# A helical minibinder against NifU

The target is the nitrogen fixation protein NifU from Lactobacillales, or possibly one domain of it: MRSKRLEMLYKTLIKEHSNNPSNKKSLADATGEIELFNPSCGDLIVVQFKLDGDILTEVCFEGQGCAISMASASMMSELMQGKTLNEVNNLIETFYQLVQGNEDIDTESLKDAVYLEGVSKFPTRIRCATLSWHALEQGLEEYE

The starting binder has 72 residues: RSERRRREIEELFEEARELLARHRDDPEAGEIILITLSYIIKHDLGLSPEERARAEALLDELVAEHQRAQAQ

Computed backbone of the complex, before any changes:
Amino acid sequence: MRSKRLEMLYKTLIKEHSNNPSNKKSLADATGEIELFNPSCGDLIVVQFKLDGDILTEVCFEGQGCAISMASASMMSELMQGKTLNEVNNLIETFYQLVQGNEDIDTESLKDAVYLEGVSKFPTRIRCATLSWHALEQGLEEYE
Amino acid sequence: RSERRRREIEELFEEARELLARHRDDPEAGEIILITLSYIIKHDLGLSPEERARAEALLDELVAEHQRAQAQ
């Protein structure tokens, strides 16, 4: 009998993250907050975070948009909890290379976000996939 | 061996076409299906470089088919 591998992954990874995103909430007393809008497809994301020294202790987001942008924000928020700023910057760069089709990357470090690598086949969706990662990166640069 | 891998690739693409047909009225679902298929080809089946190159060519054809169908 034929495998249902594709259907299982399609439903349980990207669809689940987009329908029931992790960490979609507001933070009380956030260290920083950044709002970004993707004018190409109308996605809006607000990322909030807490820093304790150089540790990113909490990452949350709000907003609305396409399934890819919401799933990516959910995956990013899960990944970044408890990371050092150096680890966060490395993970952001690794993800940017992933969605641009670079194969010489540490995919294991990206956890569920690795499932978005095929976004490289849809260049107009790359901005959707990276929006929340850009918001975190810009927010950290502004609040150091 | 290589015959088994070829059959696995064929079955995967048959499944992909069935899913795309089931979701023909939902272009975003089609994109997500194809994104997931790309992940499986690159990471989940343990394909040799030659096998992966063949599967990637099939994927590129399927992506192009999907995009043409959405333009109509």
């Amino acid at each position: 009998m034929r495998s249902k591998r594709l259907e299982m992954l399609y439903k349980t990874l990207i669809k689940e993250h987009s329908n029931n995103p992790s960490n979609k909430k507001s933070l009380a007393d956030a260290t920083g907050e950044i709002e970004l809008f993707n004018p190409s497809c109308g996605d809006l994301i607000v990322v909030q975070f807490k820093l304790d020294g150089d540790i990113l202790t909490e990452v949350c987001f709000e907003g609305q948009g396409c399934a890819i942008s919401m799933a990516s924000a959910s995956m990013m928020s899960e990944l970044m909890q408890g990371k050092t700023l150096n680890e966060v910057n490395n993970l952001i760069e690794t993800f940017y290379q992933l969605v641009q089709g670079n194969e010489d990357i540490d995919t294991e470090s990206l956890k569920d976000a690795v499932y978005l690598e095929g976004v490289s086949k849809f260049p107009t969706r790359i901005r959707c996939a990276t929006l929340s990662w850009h918001a975190l990166e810009q927010g950290l640069e502004e609040y150091e | 061996r290589s015959e088994r891998r070829r059959r696995e690739i064929e079955e995967l693409f048959e499944e992909a076409r069935e899913l795309l047909a089931r979701h023909r009225d939902d272009p975003e679902a089609g994109e997500i299906i194809l994104i997931t298929l790309s992940y499986i080809i690159k990471h989940d089946l343990g394909l040799s470089p030659e096998e992966r190159a063949r599967a990637e060519a099939l994927l590129d054809e399927l992506v192009a088919e999907h995009q043409r169908a959405q333009a109509q």

The site includes the target's N-terminal helix, with Leu6, Leu9, Tyr10 and Ile14, and a second stretch carrying Leu116, Gly118, Val119 and Phe122. Charged target residues, including Arg5, Glu117, Lys121 and Arg125, border this largely nonpolar surface. Binder helix 2 spans both regions, while helix 1 meets the target's N-terminal end and helix 3 reaches target Lys121 and Phe122.

All structures and binding effects here are inferred by computation, not observed. Mutations are always in the binder, and each mutant is built from and compared with the reference, the best design so far.

## The patch around target Ile14 and Ala67

With E15A+L19M+E28D+I32F, predicted binding is about unchanged, so the starting design remains the reference. Binder Phe32 reaches further than isoleucine, adding target Ser18, Ala67, Ile68 and Ala71, and binder Met19 adds target Tyr10. However, the shorter side chains at binder positions 15 and 28 give up hydrogen bonds to the target backbone. The gains and losses may cancel.

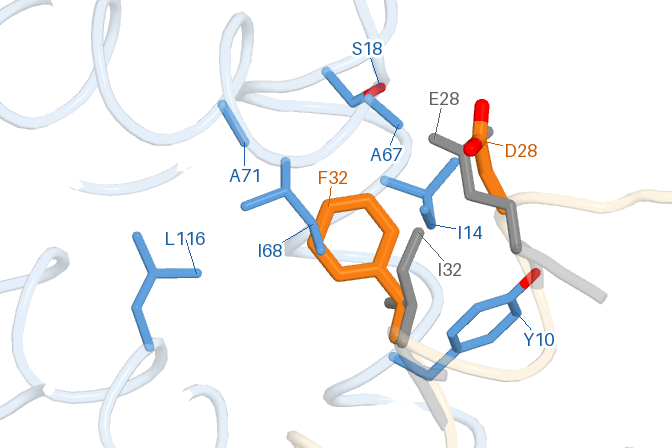
I32F and E28D near target Tyr10, Ile14, Ala67 and Ile68, with old side chains gray, new ones orange and target residues blue. Here and below, any dashes link polar atoms that lie close in one sampled model; only those that persist from model to model count as bonds in the text.

I32V+I35K+R52M makes predicted binding much weaker. In the reference, binder Ile35 sits among target Ile68, Leu116, Gly118, Val119 and Phe122. Burying a lysine's charge there is a plausible cause, but the mutant cannot be placed reliably on the target, so there are no new contacts to examine.

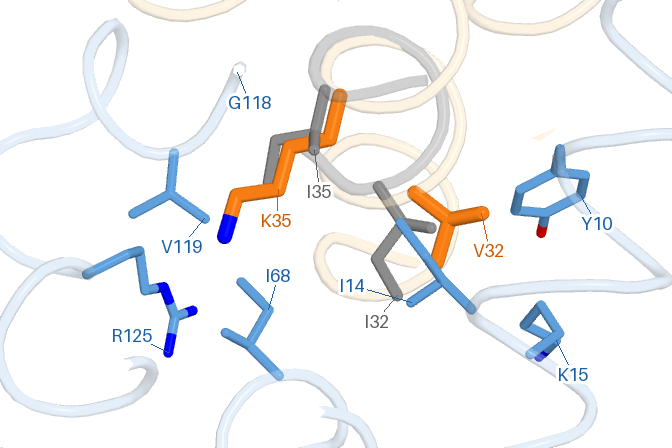
I35K and I32V laid onto the reference pose, near target Ile14, Ile68, Gly118 and Val119.

Predicted binding is reduced by E15Q+E28R+A29I. Binder Gln15 bonds to the backbone of target Ser3 instead of Leu6 and Glu7. Binder Arg28 loses the hydrogen bond to target Ala67 and lies against target Arg125, probably a poor place for a positive charge. New packing of binder Ile29 against target Tyr10 and Ile14 apparently fails to compensate.

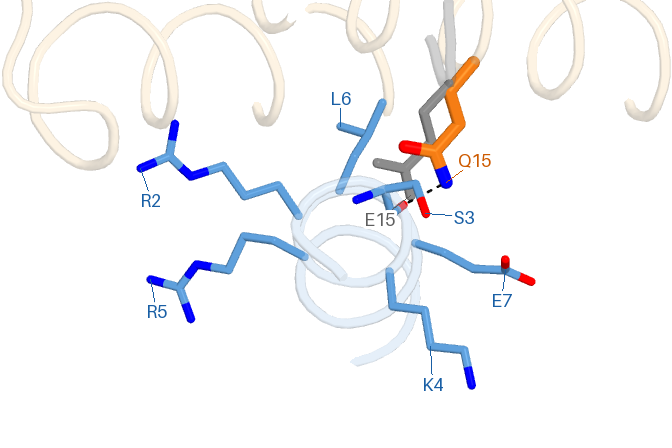
E15Q beside target Ser3, Lys4, Leu6 and Glu7.

For I32E+I40R+D44K, predicted binding is weaker. Binder Ile40 and Asp44 offer target Arg5 packing and a salt bridge, whereas the mutant loses both and brings its own Arg40 close, suggesting repulsion. Binder Glu32 gains bonds to target Tyr10 and Lys15, but also puts a charge against nonpolar target Ile14 and Ile68.

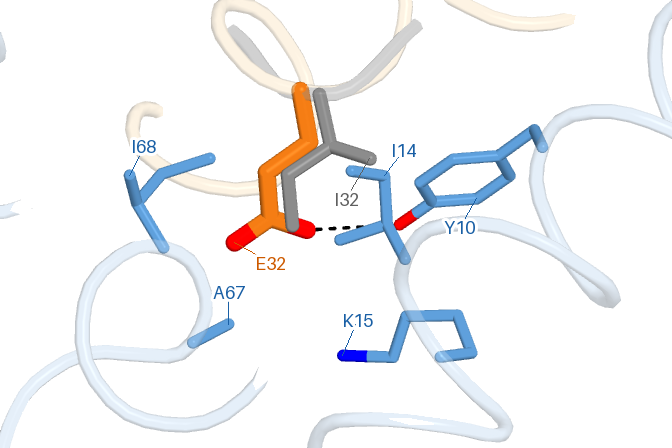
I32E among target Tyr10, Ile14, Lys15 and Ile68.

## The stretch around target Gly118

E14D+S38H improves predicted binding and becomes the reference. Binder Ser38 hydrogen-bonds to target Glu117; the larger histidine lies against target Glu117, Gly118 and Lys121 and bonds to the Gly118 backbone. Glycine has no side chain, which leaves room for a ring to approach. Binder position 14 has no lasting target contact in either design, making S38H the likelier cause, though it is not tested alone.

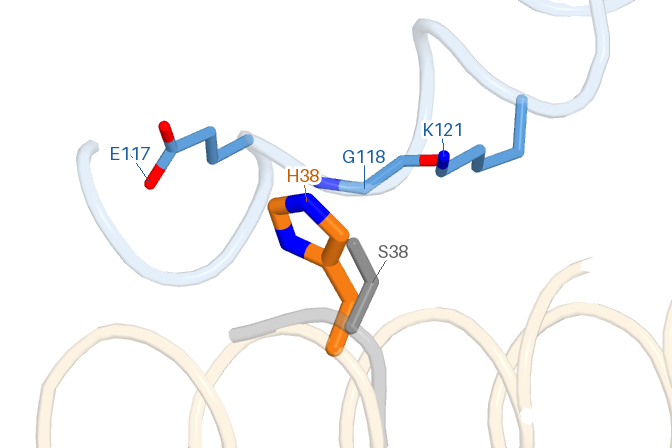
S38H with target Glu117, Gly118 and Lys121.

With H23R+E31D+I35V+H43K, predicted binding is sharply reduced. Binder Val35, one carbon smaller than isoleucine, no longer reaches target Ile14. Binder Lys43 loses the histidine's contact with target Val114 and its hydrogen bond to target Glu117. These losses may matter most, since binder Asp31 retains the salt bridge to target Arg125 and binder Arg23 gains a bond to target Tyr10.

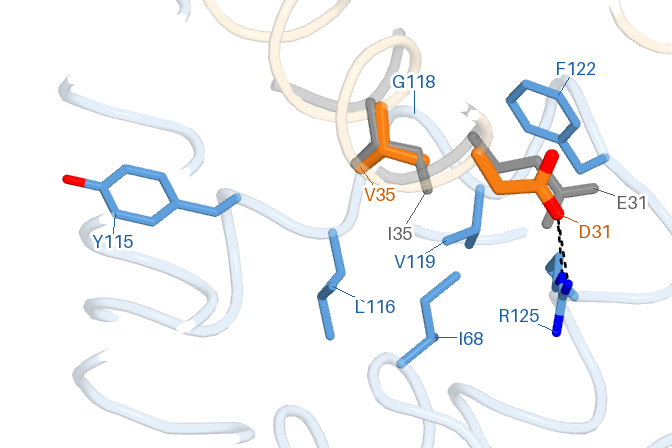
I35V and E31D near target Leu116, Val119, Phe122 and Arg125.

## The target's N-terminal helix

The mutant L19I+H23L+I40V has weaker predicted binding. Binder Ile40 covers target Arg5, Leu6 and Leu9, and valine appears too short to do so. Binder Ile19 keeps target Leu6 but loses Glu7, and the unmutated binder Glu15 loses its backbone hydrogen bonds. Binder position 23 only grazes target Tyr10 either way.

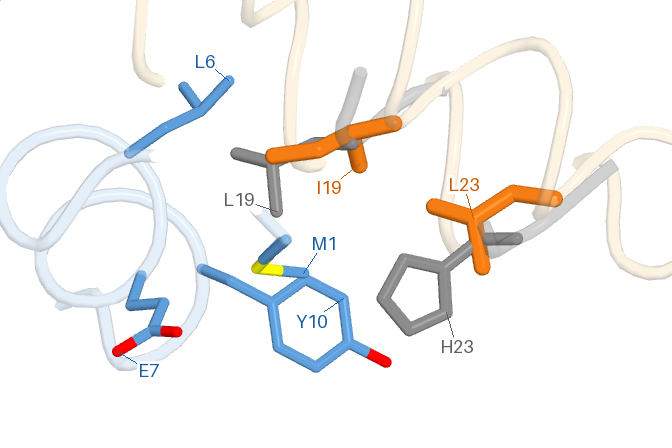
L19I and H23L beside target Leu6, Glu7 and Tyr10.

Predicted binding is stronger with D44V+E56I+H66W, and all three mutations pass into the reference. Binder Ile56 removes a negative charge near target Glu103, which may relieve repulsion. Binder Val44 gives up the salt bridge to target Arg5, so that pair seems dispensable, and binder Trp66 makes no lasting contact. The contacts explain the gain only in part.

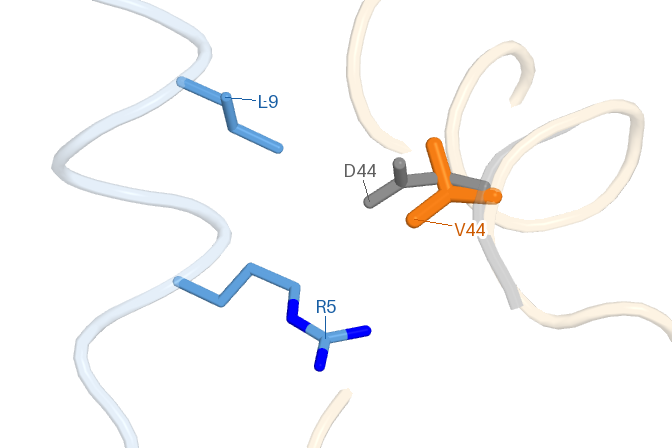
D44V near target Arg5 and Leu9.

E15V+V63P greatly reduces predicted binding. Binder Glu15 bonds to the backbone of target Leu6 and Glu7, as a carboxylate often does at the start of a helix; valine cannot, and touches only target Ser3. Binder Pro63 loses the valine's contact with target Phe122 and may also distort helix 3, since proline lacks a backbone amide hydrogen.

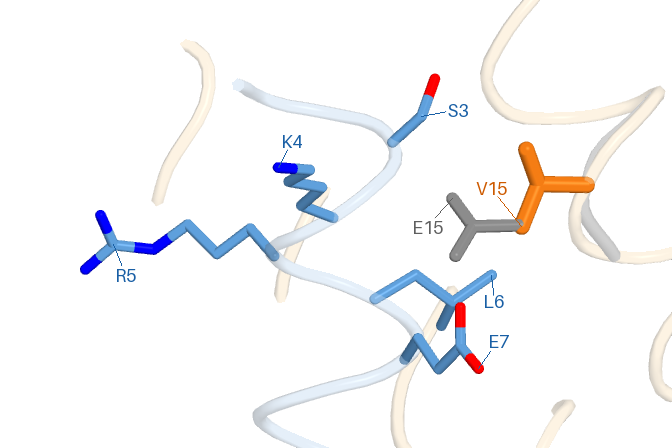
E15V beside target Ser3, Lys4, Leu6 and Glu7.

L12I+I33S+I40L+H43R leaves predicted binding much the same and is not kept. Binder Ser33 loses contact with target Leu6, while binder Leu40 preserves packing against target Leu6 and Leu9 and adds Arg5. Binder Arg43 replaces a hydrogen bond to target Glu117 with a salt bridge. Both Leu40 and Arg43 seem able to fill the roles of the binder residues they replace.

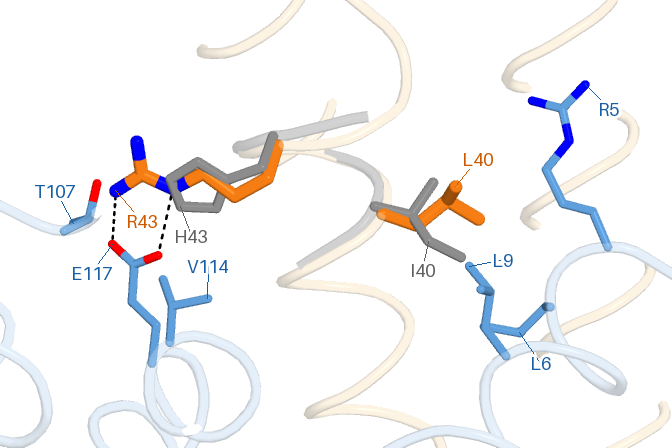
I40L and H43R with target Arg5, Leu6, Leu9, Thr107 and Glu117.

## The middle of binder helix 2

For I35H+T36L+Y39L, predicted binding is far weaker. In the reference, binder Ile35 fills the nonpolar patch, binder Thr36 fits against target Leu6, Leu9 and Tyr10, and binder Tyr39 covers target Leu13 and Tyr115. No dependable model of the mutant complex emerges. A polar ring at 35, extra bulk at 36 and a lost aromatic ring at 39 could each contribute.

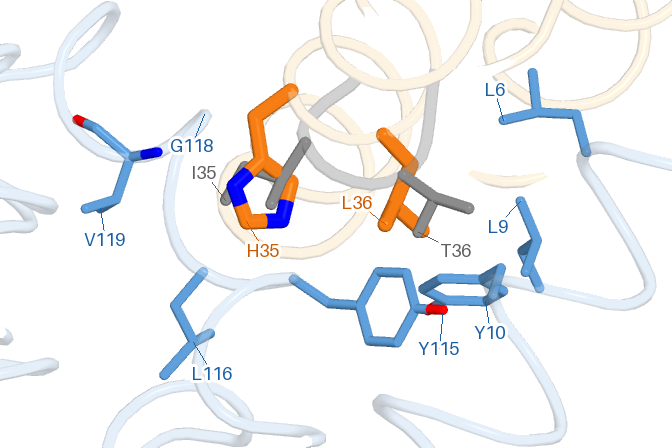
I35H and T36L near target Leu6, Leu9, Tyr10, Leu116 and Val119.

## The flanks at binder positions 15 and 42

E15Y+H23M+E28W+K42E gives much weaker predicted binding. Binder Lys42 pairs with target Glu103 and Glu117, whereas glutamate puts a like charge beside the latter. The other mutations remove hydrogen bonds to target Tyr10 and to the backbone of target Leu6, Glu7 and Ala67. The binder shifts on the target, perhaps because several anchors go at once.

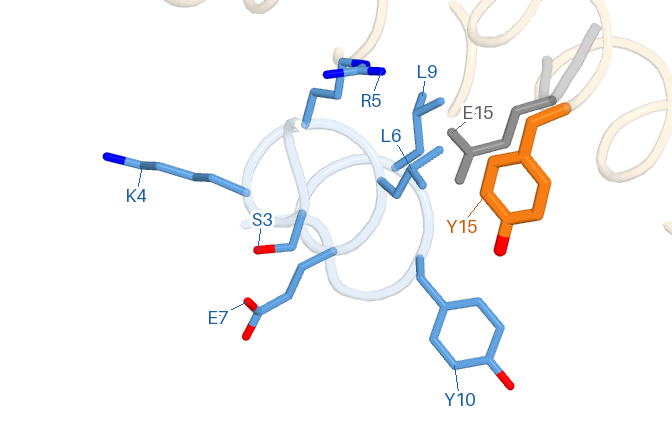
E15Y beside target Leu6, Glu7, Leu9 and Tyr10.

With E15F+W66F, predicted binding is essentially unchanged, and the reference stands. Binder Phe15 trades backbone hydrogen bonds for packing against target Leu6, Leu9 and Tyr10, while binder Phe66 reaches target Phe122. Nonpolar contact may offset the lost bonds, which cautions against blaming earlier declines on binder position 15 alone.

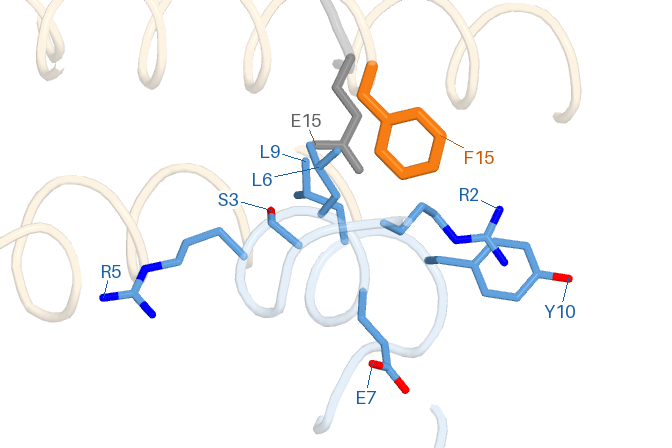
E15F with target Leu6, Leu9 and Tyr10.

K42S+R54E+D60N+Q67E has little effect on predicted binding and is set aside. Binder Ser42 loses the salt bridges to target Glu103 and Glu117, and binder Asn60 holds target Lys121 by a hydrogen bond instead of a salt bridge. These charge pairs may contribute little, as is common where water competes for them.

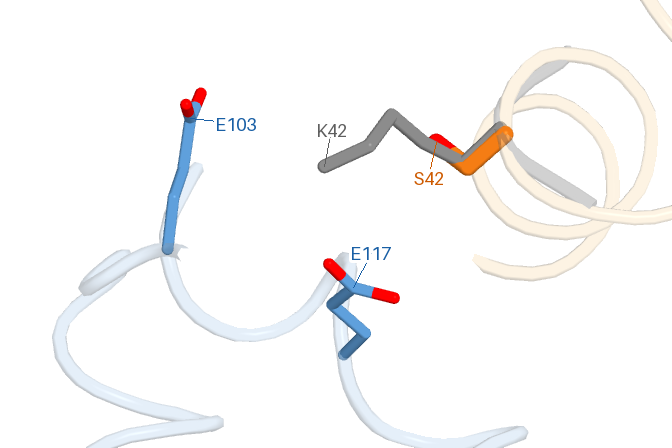
K42S near target Glu103 and Glu117.

## Around target Tyr10 and Leu6

Predicted binding is improved by R1S+A29E+L37A+Q67D, which becomes the reference. Where alanine has no lasting contact, binder Glu29 lies against target Tyr10, hydrogen-bonds to it and forms a salt bridge with target Lys15. Binder Ala37, although smaller than leucine, packs more closely against target Leu6. Either could underlie the gain, while binder positions 1 and 67 make little or no contact.

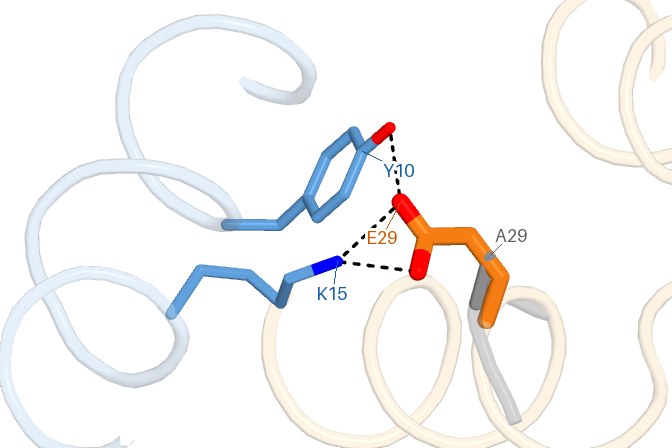
A29E with target Tyr10 and Lys15.

For E8Q+A16N, predicted binding stays about level, and neither mutation is retained. Binder Asn16 makes fuller contact with target Leu6 than alanine does, but binder Leu19 loses target Tyr10, possibly an even exchange. Binder position 8 only brushes target Arg5 in both designs.

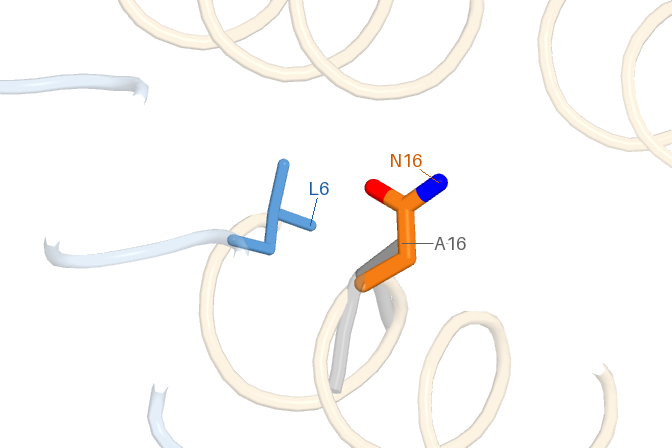
A16N beside target Leu6.

## What the target wants from a binder

The best design carries R1S+E14D+A29E+L37A+S38H+D44V+E56I+H66W+Q67D, and its predicted binding is much stronger than the starting design's: SSERRRREIEELFDEARELLARHRDDPEEGEIILITAHYIIKHVLGLSPEERARAIALLDELVAEWDRAQAQ

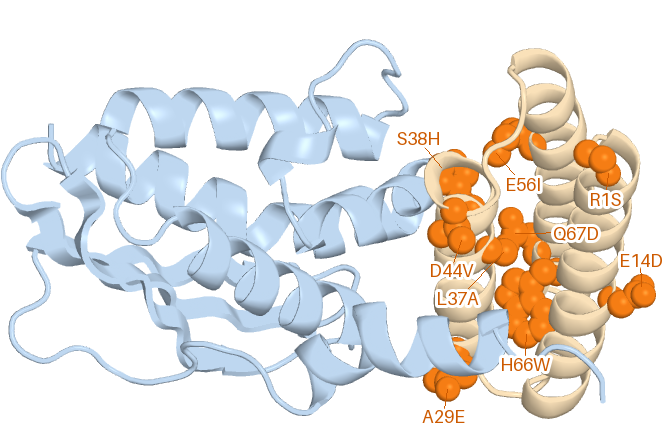
The final complex, with the target pale blue, the binder pale orange and side chains that differ from the start as orange spheres.

The predictions favor a largely nonpolar core on binder helix 2, though every mutant combines several changes and single-position lessons remain inferences. Binder Ile35 appears central, as every mutant replacing it fares far worse. Around it, the favored binder has a hydrophobic residue at 32, keeps Thr36 and Tyr39, and uses isoleucine or leucine at 40.

At the edges, the predictions favor binder His38 against target Gly118, binder Glu29 beside target Tyr10 and Lys15, and an uncharged binder residue at 56. Binder Glu15 and Glu28 suit the target backbone, although added packing may compensate for their loss. The changes to avoid in the binder are a polar or smaller side chain at 35, valine at 40, proline within helix 3, positive charge beside target Arg5 or Arg125, and negative charge beside target Glu117.